The binder covers a surface of a Brevibacillus PemK/MazF family toxin, part of a type II toxin-antitoxin system, where strands and loops present a hydrophobic patch bordered by charged and polar side chains. A short helix lies at one edge.

Target sequence: MTYEQGSIVLLPFPFSDLEGMEKRPALVLSNADSQEKTGRFICMMITSAMPVNEYDIVIQNWEAAGLLKPSVAKVNRVFTINQELVIKVLGKLEHSDFYTIFQAFFRLFQERSTKSQE

The starting design is a 63-residue minibinder with two helices: DQELKNAEIKKLKKELKSGIKQHTKYVIKVIKGEKMTKREEGMLDMTKQFVFSTIAEIELLKQ

Structure prediction before any mutation:
């Protein structure tokens, strides 16, 4: 089963000592064609922790996306996950939130200029 | 900033301990030669990624 890009899925991440009971959201990044060909998808971790650096993006419309509390996308924490691990689909990010997060993700692949002080 | 970093490191260390415990569970199945379902193979792989990702996060914050 493929999952729509921009969807929020629930995954069994081991964030605590509780076996199999810790279910955490992740943002689907990869497209359906990649998922069909590999049986896996690329996703980004979502957390309720406070942002620590510029690559922690606050999700503005978290409730509309199906998240239960204010959440942050951790752009630096990207995983390749087997489709079989998805517990359920919570919803989908609104376009503005997805766009902001995806732009931050693209910045990982861009060399930073030192010209910003001109 | 330093206080936020220290709090995050403390949290990540707790998560790392949990991830190691979960990953070890699946590694033990492999060592014992137990047959693993496709889902269990996925969990082995995912918990591995989680452990190494969490280590990397801790090291980044310590710099």

Its second helix lies across the patch. Binder M46 and F50 both rest on target F13 and P14, binder Q49 hydrogen-bonds to the backbone of target T80, and binder S53 and T54 hydrogen-bond to target R77. The first helix mainly meets target P14, F15 and S16.

Each variant is made from the best design so far, called the reference, and compared with it. All structures and binding outcomes here are computed predictions, with no measurements behind them.

## Variant 1: K25R/F50I

K25R/F50I scores below the starting design, which stays the reference. Binder F50 spans target F13, P14, F15, M45 and F79, whereas isoleucine reaches only F13 and P14. Position 25 makes no lasting contact with either side chain, so the likelier cause is that a shorter, branched residue covers less of the patch than a ring does.

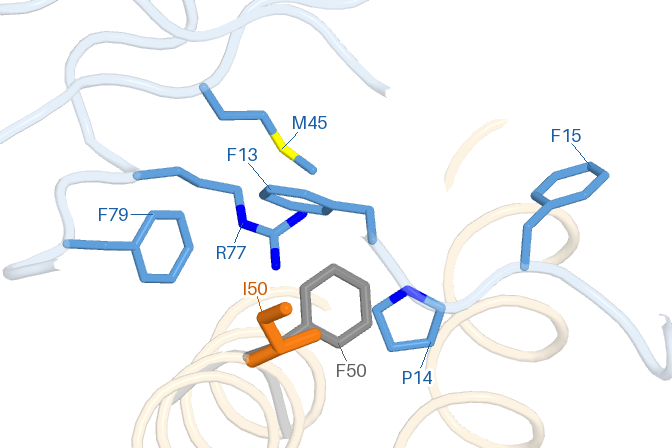
F50I beside target F13, P14, M45 and F79, with the old side chain in gray, the new one in orange and target residues in blue. The close-ups each come from a single predicted structure, whose polar contacts are dashed; the text follows the consensus of the predictions, so the two can differ.

## Variant 2: S18G/Q22Y/M46V/T54Q

S18G/Q22Y/M46V/T54Q ranks lower than the reference. The variant cannot be placed reliably on the target, so its contacts are unknown. The mutations replace residues that hydrogen-bond to the target (S18, T54) or lie against its P14 (Q22, M46), and glycine also tends to destabilize helices. Any of these could contribute.

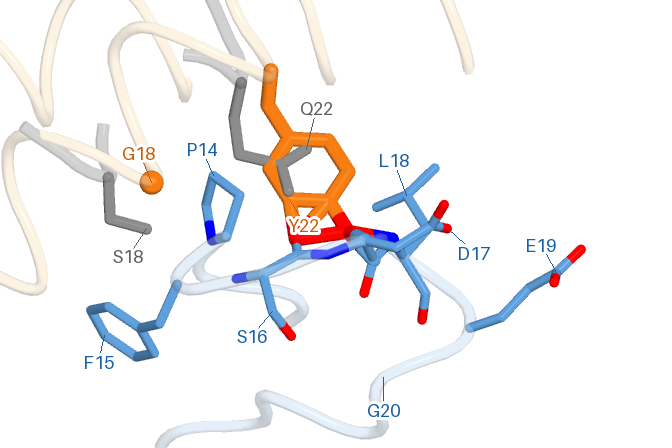
Q22Y and S18G near the target stretch from P14 to G20.

## Variant 3: K32S/F50Y

K32S/F50Y scores about level with the reference and is not kept. Tyrosine retains target F13, P14 and M45 but gives up F15 and F79, while binder position 32 stays out of the interface. Elsewhere, binder E15 gains a salt bridge to target R24. Set beside isoleucine, this suggests that a ring long enough to reach target M45 suits position 50.

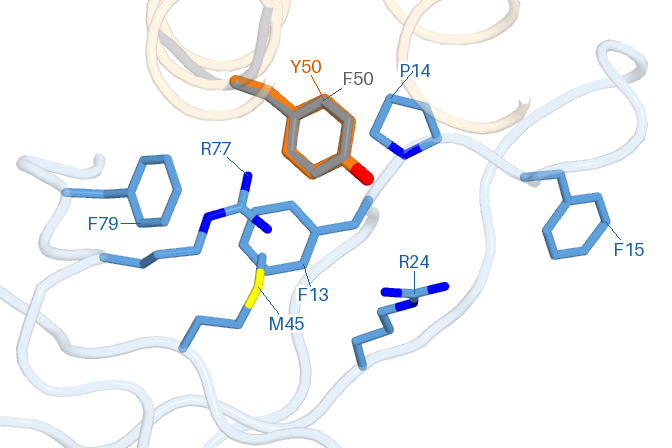
F50Y among target F13, P14, F15, M45 and F79.

## Variant 4: R39Y/G42A

R39Y/G42A is predicted to bind better and becomes the reference. Binder G42 only grazes target N82 and L85, and alanine's methyl group settles against both. Alanine also favors a helix more than glycine does. At position 39, tyrosine leans on target L85 as arginine did. Filling the small gap at 42 is a plausible explanation, though neither mutation is tested alone.

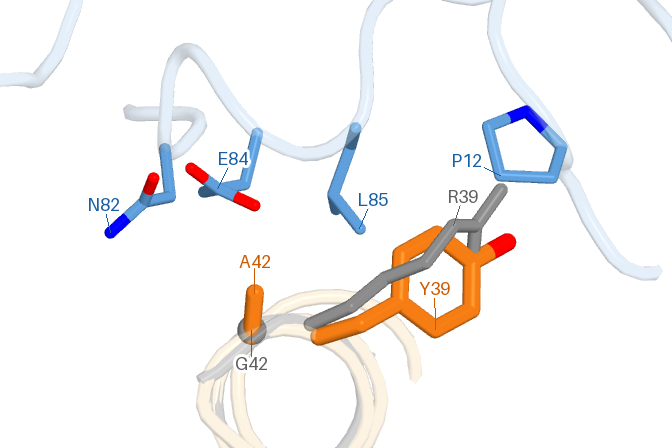
R39Y and G42A with target P12, N82, E84 and L85.

## Variant 5: L44Y/F52P

With L44Y/F52P the design ranks higher, and both mutations carry forward. Neither of these second-helix positions has a persistent target contact before or after, so the contacts do not explain the gain. Proline usually strains a helix, which makes this result a poor basis for a general rule.

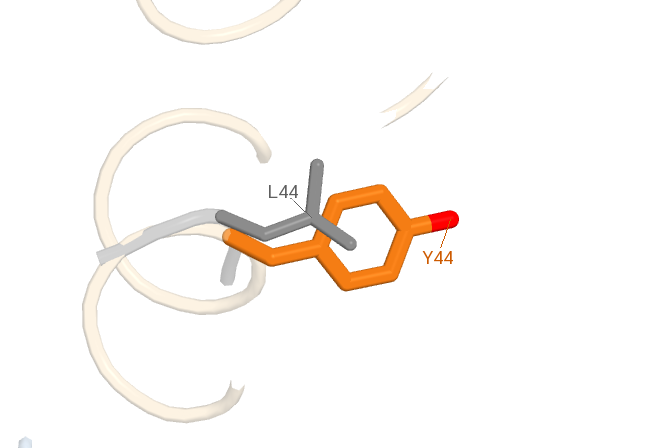
L44Y on the binder, with no target residue near enough to draw.

## Variant 6: D1N/S18A/K38R/M46L

D1N/S18A/K38R/M46L scores above the reference and replaces it. Leucine at 46 keeps target F13, I81 and L85 while releasing P14. Alanine at 18 gives up a hydrogen bond to the target backbone, position 38 still just brushes target E84, and position 1 stays clear.

Farther along the second helix, binder E57 gains a hydrogen bond to target N53 and contact with K74, though it also nears the like-charged D56. The benefit may come from slightly different seating of the helix, but no single mutation can take the credit.

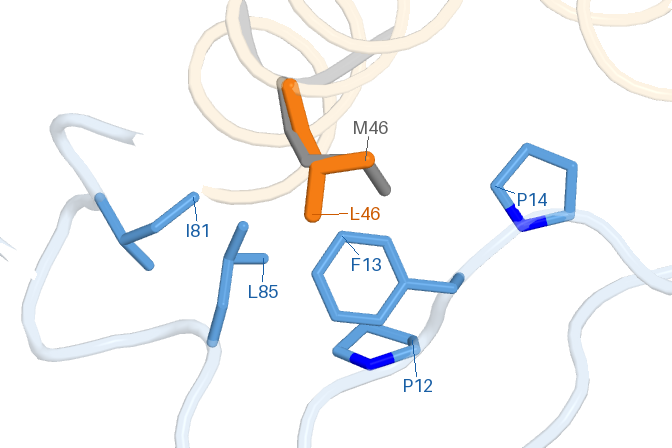
M46L among target P12, F13, P14, I81 and L85.

## Variant 7: K21E/Q49E

K21E/Q49E ranks far lower than the new reference. Binder Q49 lies on target F79 and hydrogen-bonds to the T80 backbone, while glutamate keeps only a faint touch on F79. Unlike an amide, a carboxylate cannot donate a hydrogen bond, which may explain the loss. Binder E21 also brings a negative charge close to target D17.

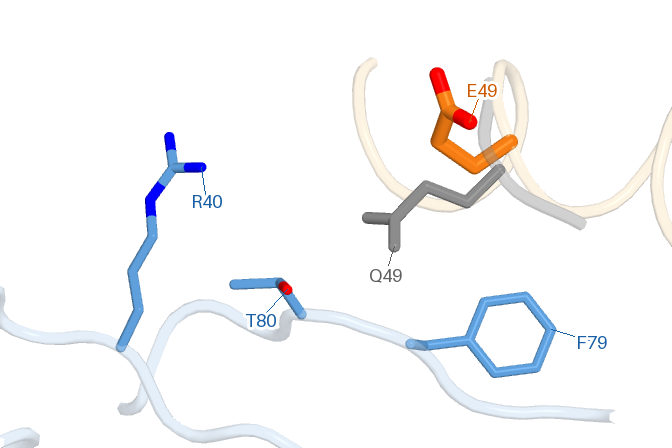
Q49E next to target R40, F79 and T80.

## Variant 8: K11D/K14N

K11D/K14N is predicted to bind much worse. Binder K14 rests on target S16, and K11 sits near the positive target R24. Neither shorter replacement holds a contact, so reversing the charge at 11 yields no salt bridge. The distant binder E57 also loses target N53 and K74, suggesting an effect beyond the mutated sites.

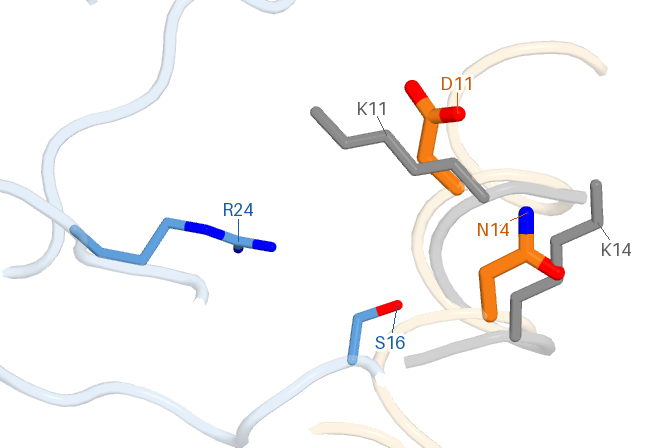
K11D and K14N with target S16 and R24.

## Variant 9: E15M/A42W

The pair E15M/A42W scores far below the reference. Methionine cannot form binder E15's salt bridge with target R24 and only skims target P14 and F15. Tryptophan at 42 adds target E84 to alanine's contacts, but binder F50 loses target M45. The missing charge pair, a bulky ring displacing the helix, or both could be responsible.

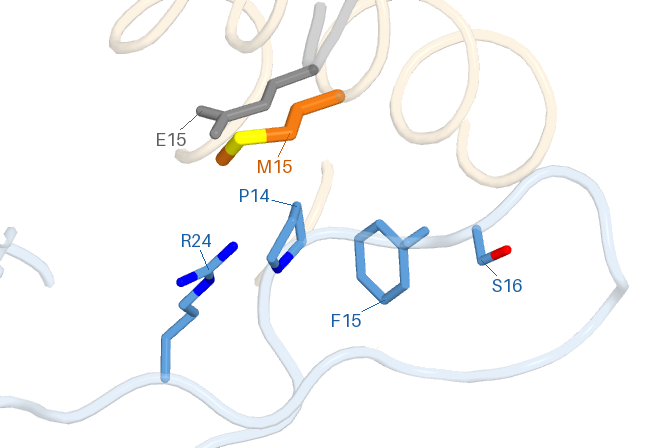
E15M near target P14, F15, S16 and R24.

## Variant 10: T24I/L60Q

T24I/L60Q ranks much lower. In the reference, binder L60 lies against target N53 and Y55, whereas glutamine scarcely reaches N53. Position 24 has no regular target contact in either form. Leucine probably suits the target's aromatic ring better than a polar amide does. The central packing also thins, as binder L46 leaves target I81 and binder F50 leaves target M45.

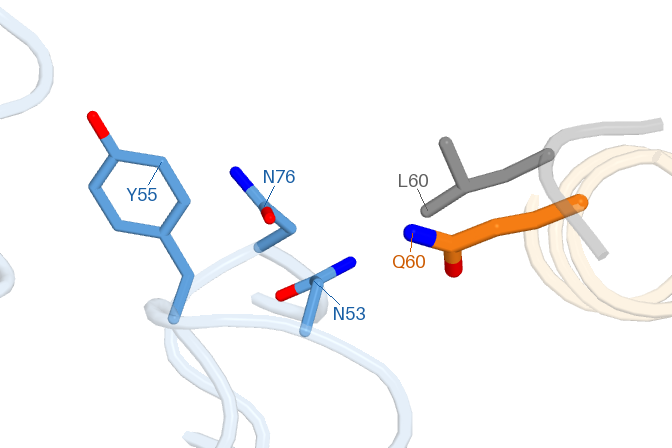
L60Q beside target N53, Y55 and N76.

## Variant 11: L4W/S53Q/L60S/L61N

Predicted binding is far worse with L4W/S53Q/L60S/L61N. Binder W4 gains packing on target M50, and binder Q53 keeps target R77 and F79 while adding a hydrogen bond to the V78 backbone. However, serine at 60 abandons target N53 and Y55, and asparagine at 61 hardly meets target V52. Losing the leucines may outweigh the added contacts.

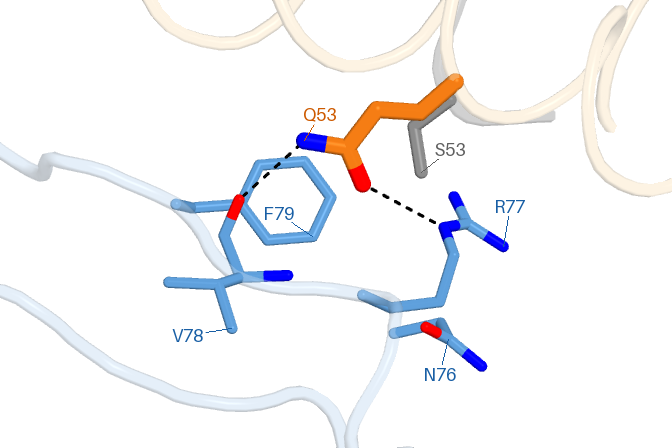
S53Q with target N76, R77, V78 and F79.

## Variant 12: L4I/G19A

L4I/G19A scores well below the reference. Position 4 remains marginal, and alanine at 19 now presses on target P14, which glycine only grazed. Binder L46 loses target I81, and binder E57 loses its bond to target N53. The local changes look too small for so large a drop, although even a methyl group at 19 might alter how the binder sits.

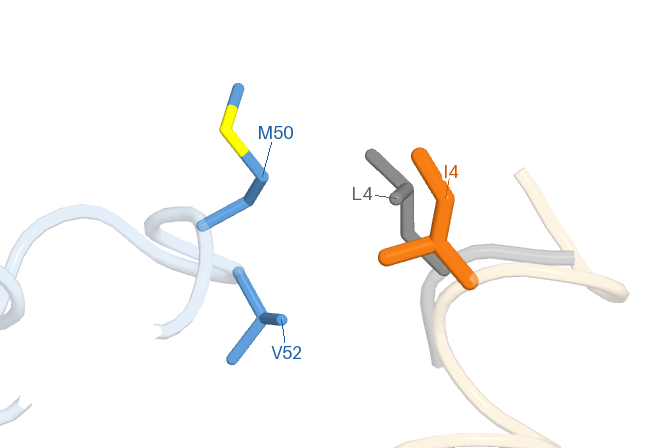
L4I near target M50 and V52.

## Variant 13: L12E/L61Y

L12E/L61Y is predicted to bind worse. Glutamate at 12 forms a salt bridge with target R77, which leucine hardly reached, and tyrosine at 61 preserves the contact with target V52. Meanwhile, binder F50 loses target M45 and binder E57 loses its bond to target N53. Exposed salt bridges often add little, and this one apparently fails to offset the other changes.

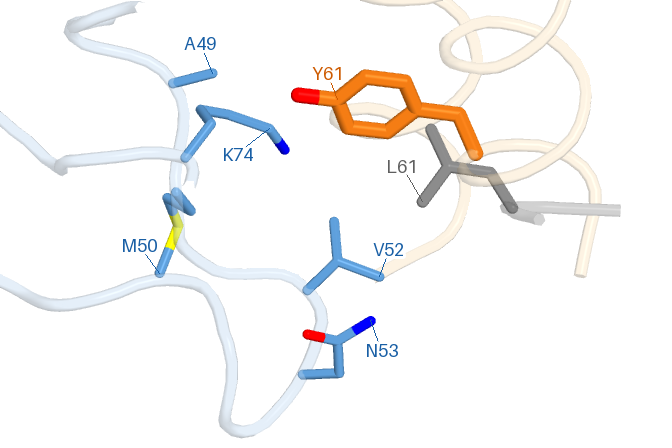
L61Y beside target A49, M50, V52 and N53.

## Variant 14: E8K/K11R

With E8K/K11R the design ranks far lower. Arginine at 11 reaches target F15 and pairs with target E22, but remains close to the positive R24. Position 8 touches the target only lightly either way. Binder F50 again loses target M45. Extra positive charge on this helix may be unfavorable, though the contacts give no clear cause.

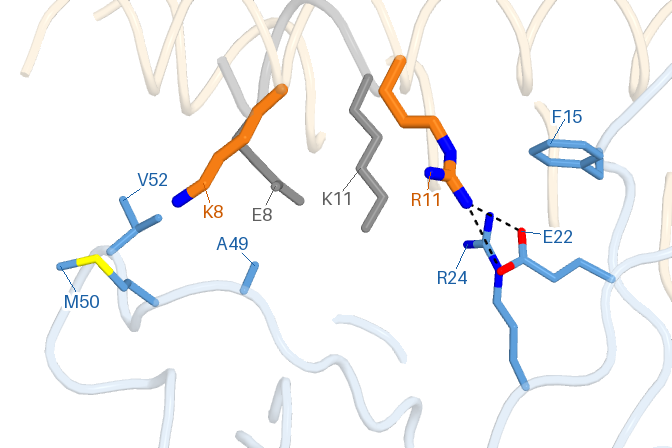
K11R and E8K with target F15, E22, R24, A49 and M50.

## Variant 15: E15L/F50T

E15L/F50T scores far below the reference. Leucine at 15 trades the salt bridge to target R24 for contact with P14. Threonine at 50 touches target F13 and F79 but loses P14 and M45. A small polar residue is probably a poor cover for this hydrophobic patch, though its cost cannot be separated from that of the lost charge pair.

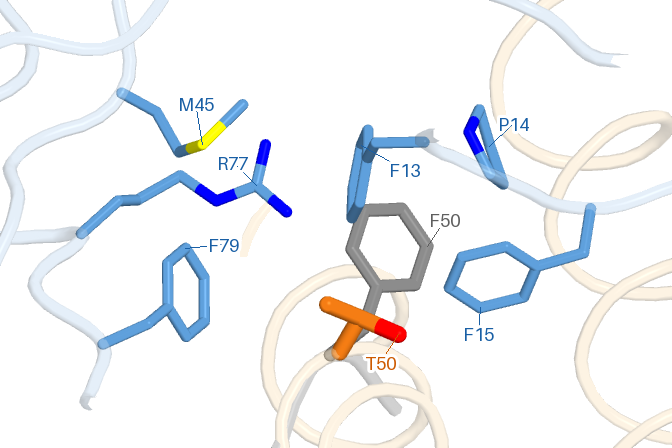
F50T among target F13, P14, M45 and F79.

## Variant 16: E15V/F50I

Much worse binding is predicted for E15V/F50I. Valine at 15 meets target F13 in place of the R24 salt bridge, and isoleucine at 50 holds target F13 and P14 without reaching M45. This echoes variant 1 and suggests that hydrophobicity alone is insufficient at 50. Both replacements also branch near the backbone, which helices tend to disfavor.

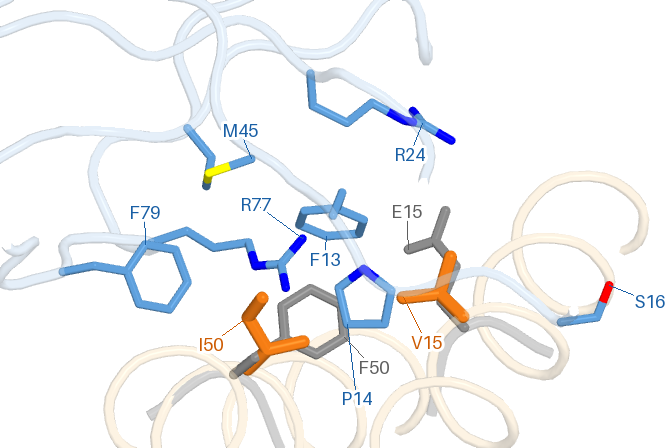
F50I and E15V with target F13, P14, R24 and M45.

## Variant 17: Q49E/E57D

Q49E/E57D ranks much lower than the reference. No dependable model of the complex emerges, leaving only the old contacts to interpret. Binder E57 hydrogen-bonds to target N53 and N76 and forms a salt bridge with K74, and aspartate may be too short to do the same. Q49E also appears in variant 7 and could account for much of the drop.

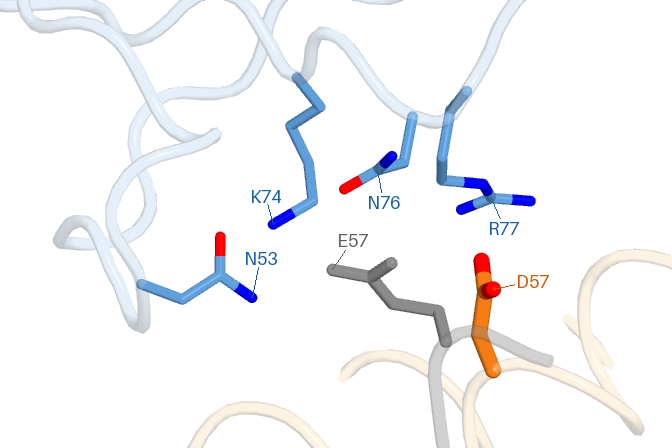
E57D near target N53, K74, N76 and R77.

## Variant 18: K11Q/Y39M/Q49M/F50M

K11Q/Y39M/Q49M/F50M is predicted to bind far worse. Methionine at 49 loses the hydrogen bond to the target T80 backbone, and methionine at 50 exchanges target P14 and M45 for F15 and F79. Position 39 shifts from target L85 to E84, while glutamine at 11 makes only glancing contact. Flexible side chains seem to be poor substitutes for the amide and the ring, although their effects are mixed here.

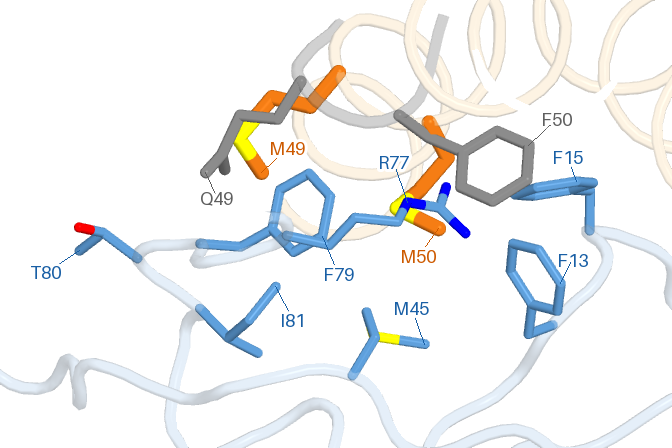
F50M and Q49M beside target F13, M45, F79 and T80.

## Variant 19: G19Y/Q22M

G19Y/Q22M scores far below the reference. Tyrosine at 19, where glycine made little contact, lies on target F13 and P14 and hydrogen-bonds to R24. Methionine at 22 keeps target M21 and adds P14. Binder F50, however, loses target P14, so the newcomers may be competing with existing packing.

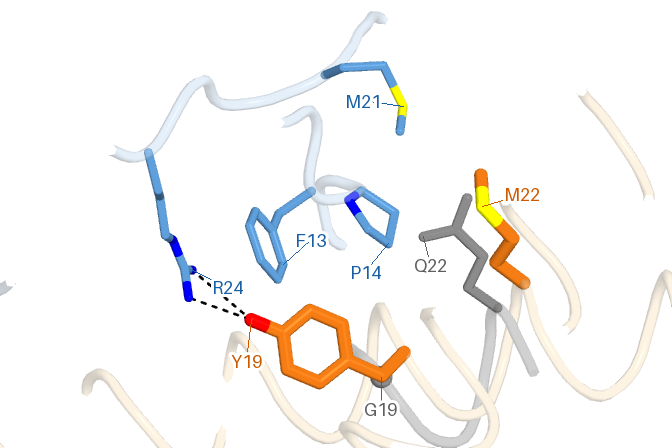
G19Y and Q22M with target F13, P14, M21 and R24.

## The resulting design

The best design is variant 6, which ranks far higher than the start. It carries R39Y/G42A, L44Y/F52P and D1N/S18A/K38R/M46L, and its interface is predicted with confidence.

Final sequence: NQELKNAEIKKLKKELKAGIKQHTKYVIKVIKGEKMTRYEEAMYDLTKQFVPSTIAEIELLKQ

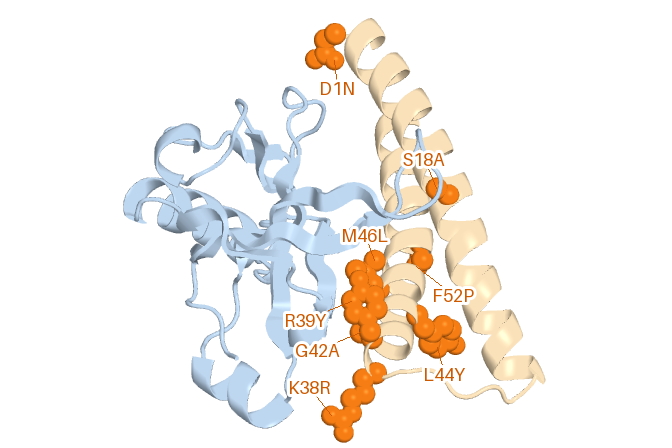
The final complex, with the target in pale blue, the binder in pale orange and side chains that differ from the start as orange spheres.

## What this target wants from a binder

Every variant changes several residues, so preferences at single positions are inferences. The predictions favor a second helix that covers the hydrophobic patch, with an aromatic ring at binder position 50 reaching target F13, P14 and M45. Beside it, the best design has nonpolar residues at 43 and 46 and a small alanine at 42, all meeting target L85. Leucines at 60 and 61 hold the other end against target V52, N53 and Y55.

Around that core, the favored polar pairs are binder Q49 with the target T80 backbone, binder S53 and T54 with target R77, and binder E57 with target N53, K74 and N76. On the first helix, the predictions favor glutamate at 15 opposite target R24, the original lysines at 11 and 14, and glycine at 19.

They argue against a nonaromatic residue at 50, losing the amide at 49, a hydrophobic residue at 15, a polar one at 60, and bulky rings at 19 or 42. New contacts at the edge repeatedly accompany lower-ranked designs when established ones are lost, so the predictions favor additions that leave the central packing and its surrounding hydrogen bonds in place.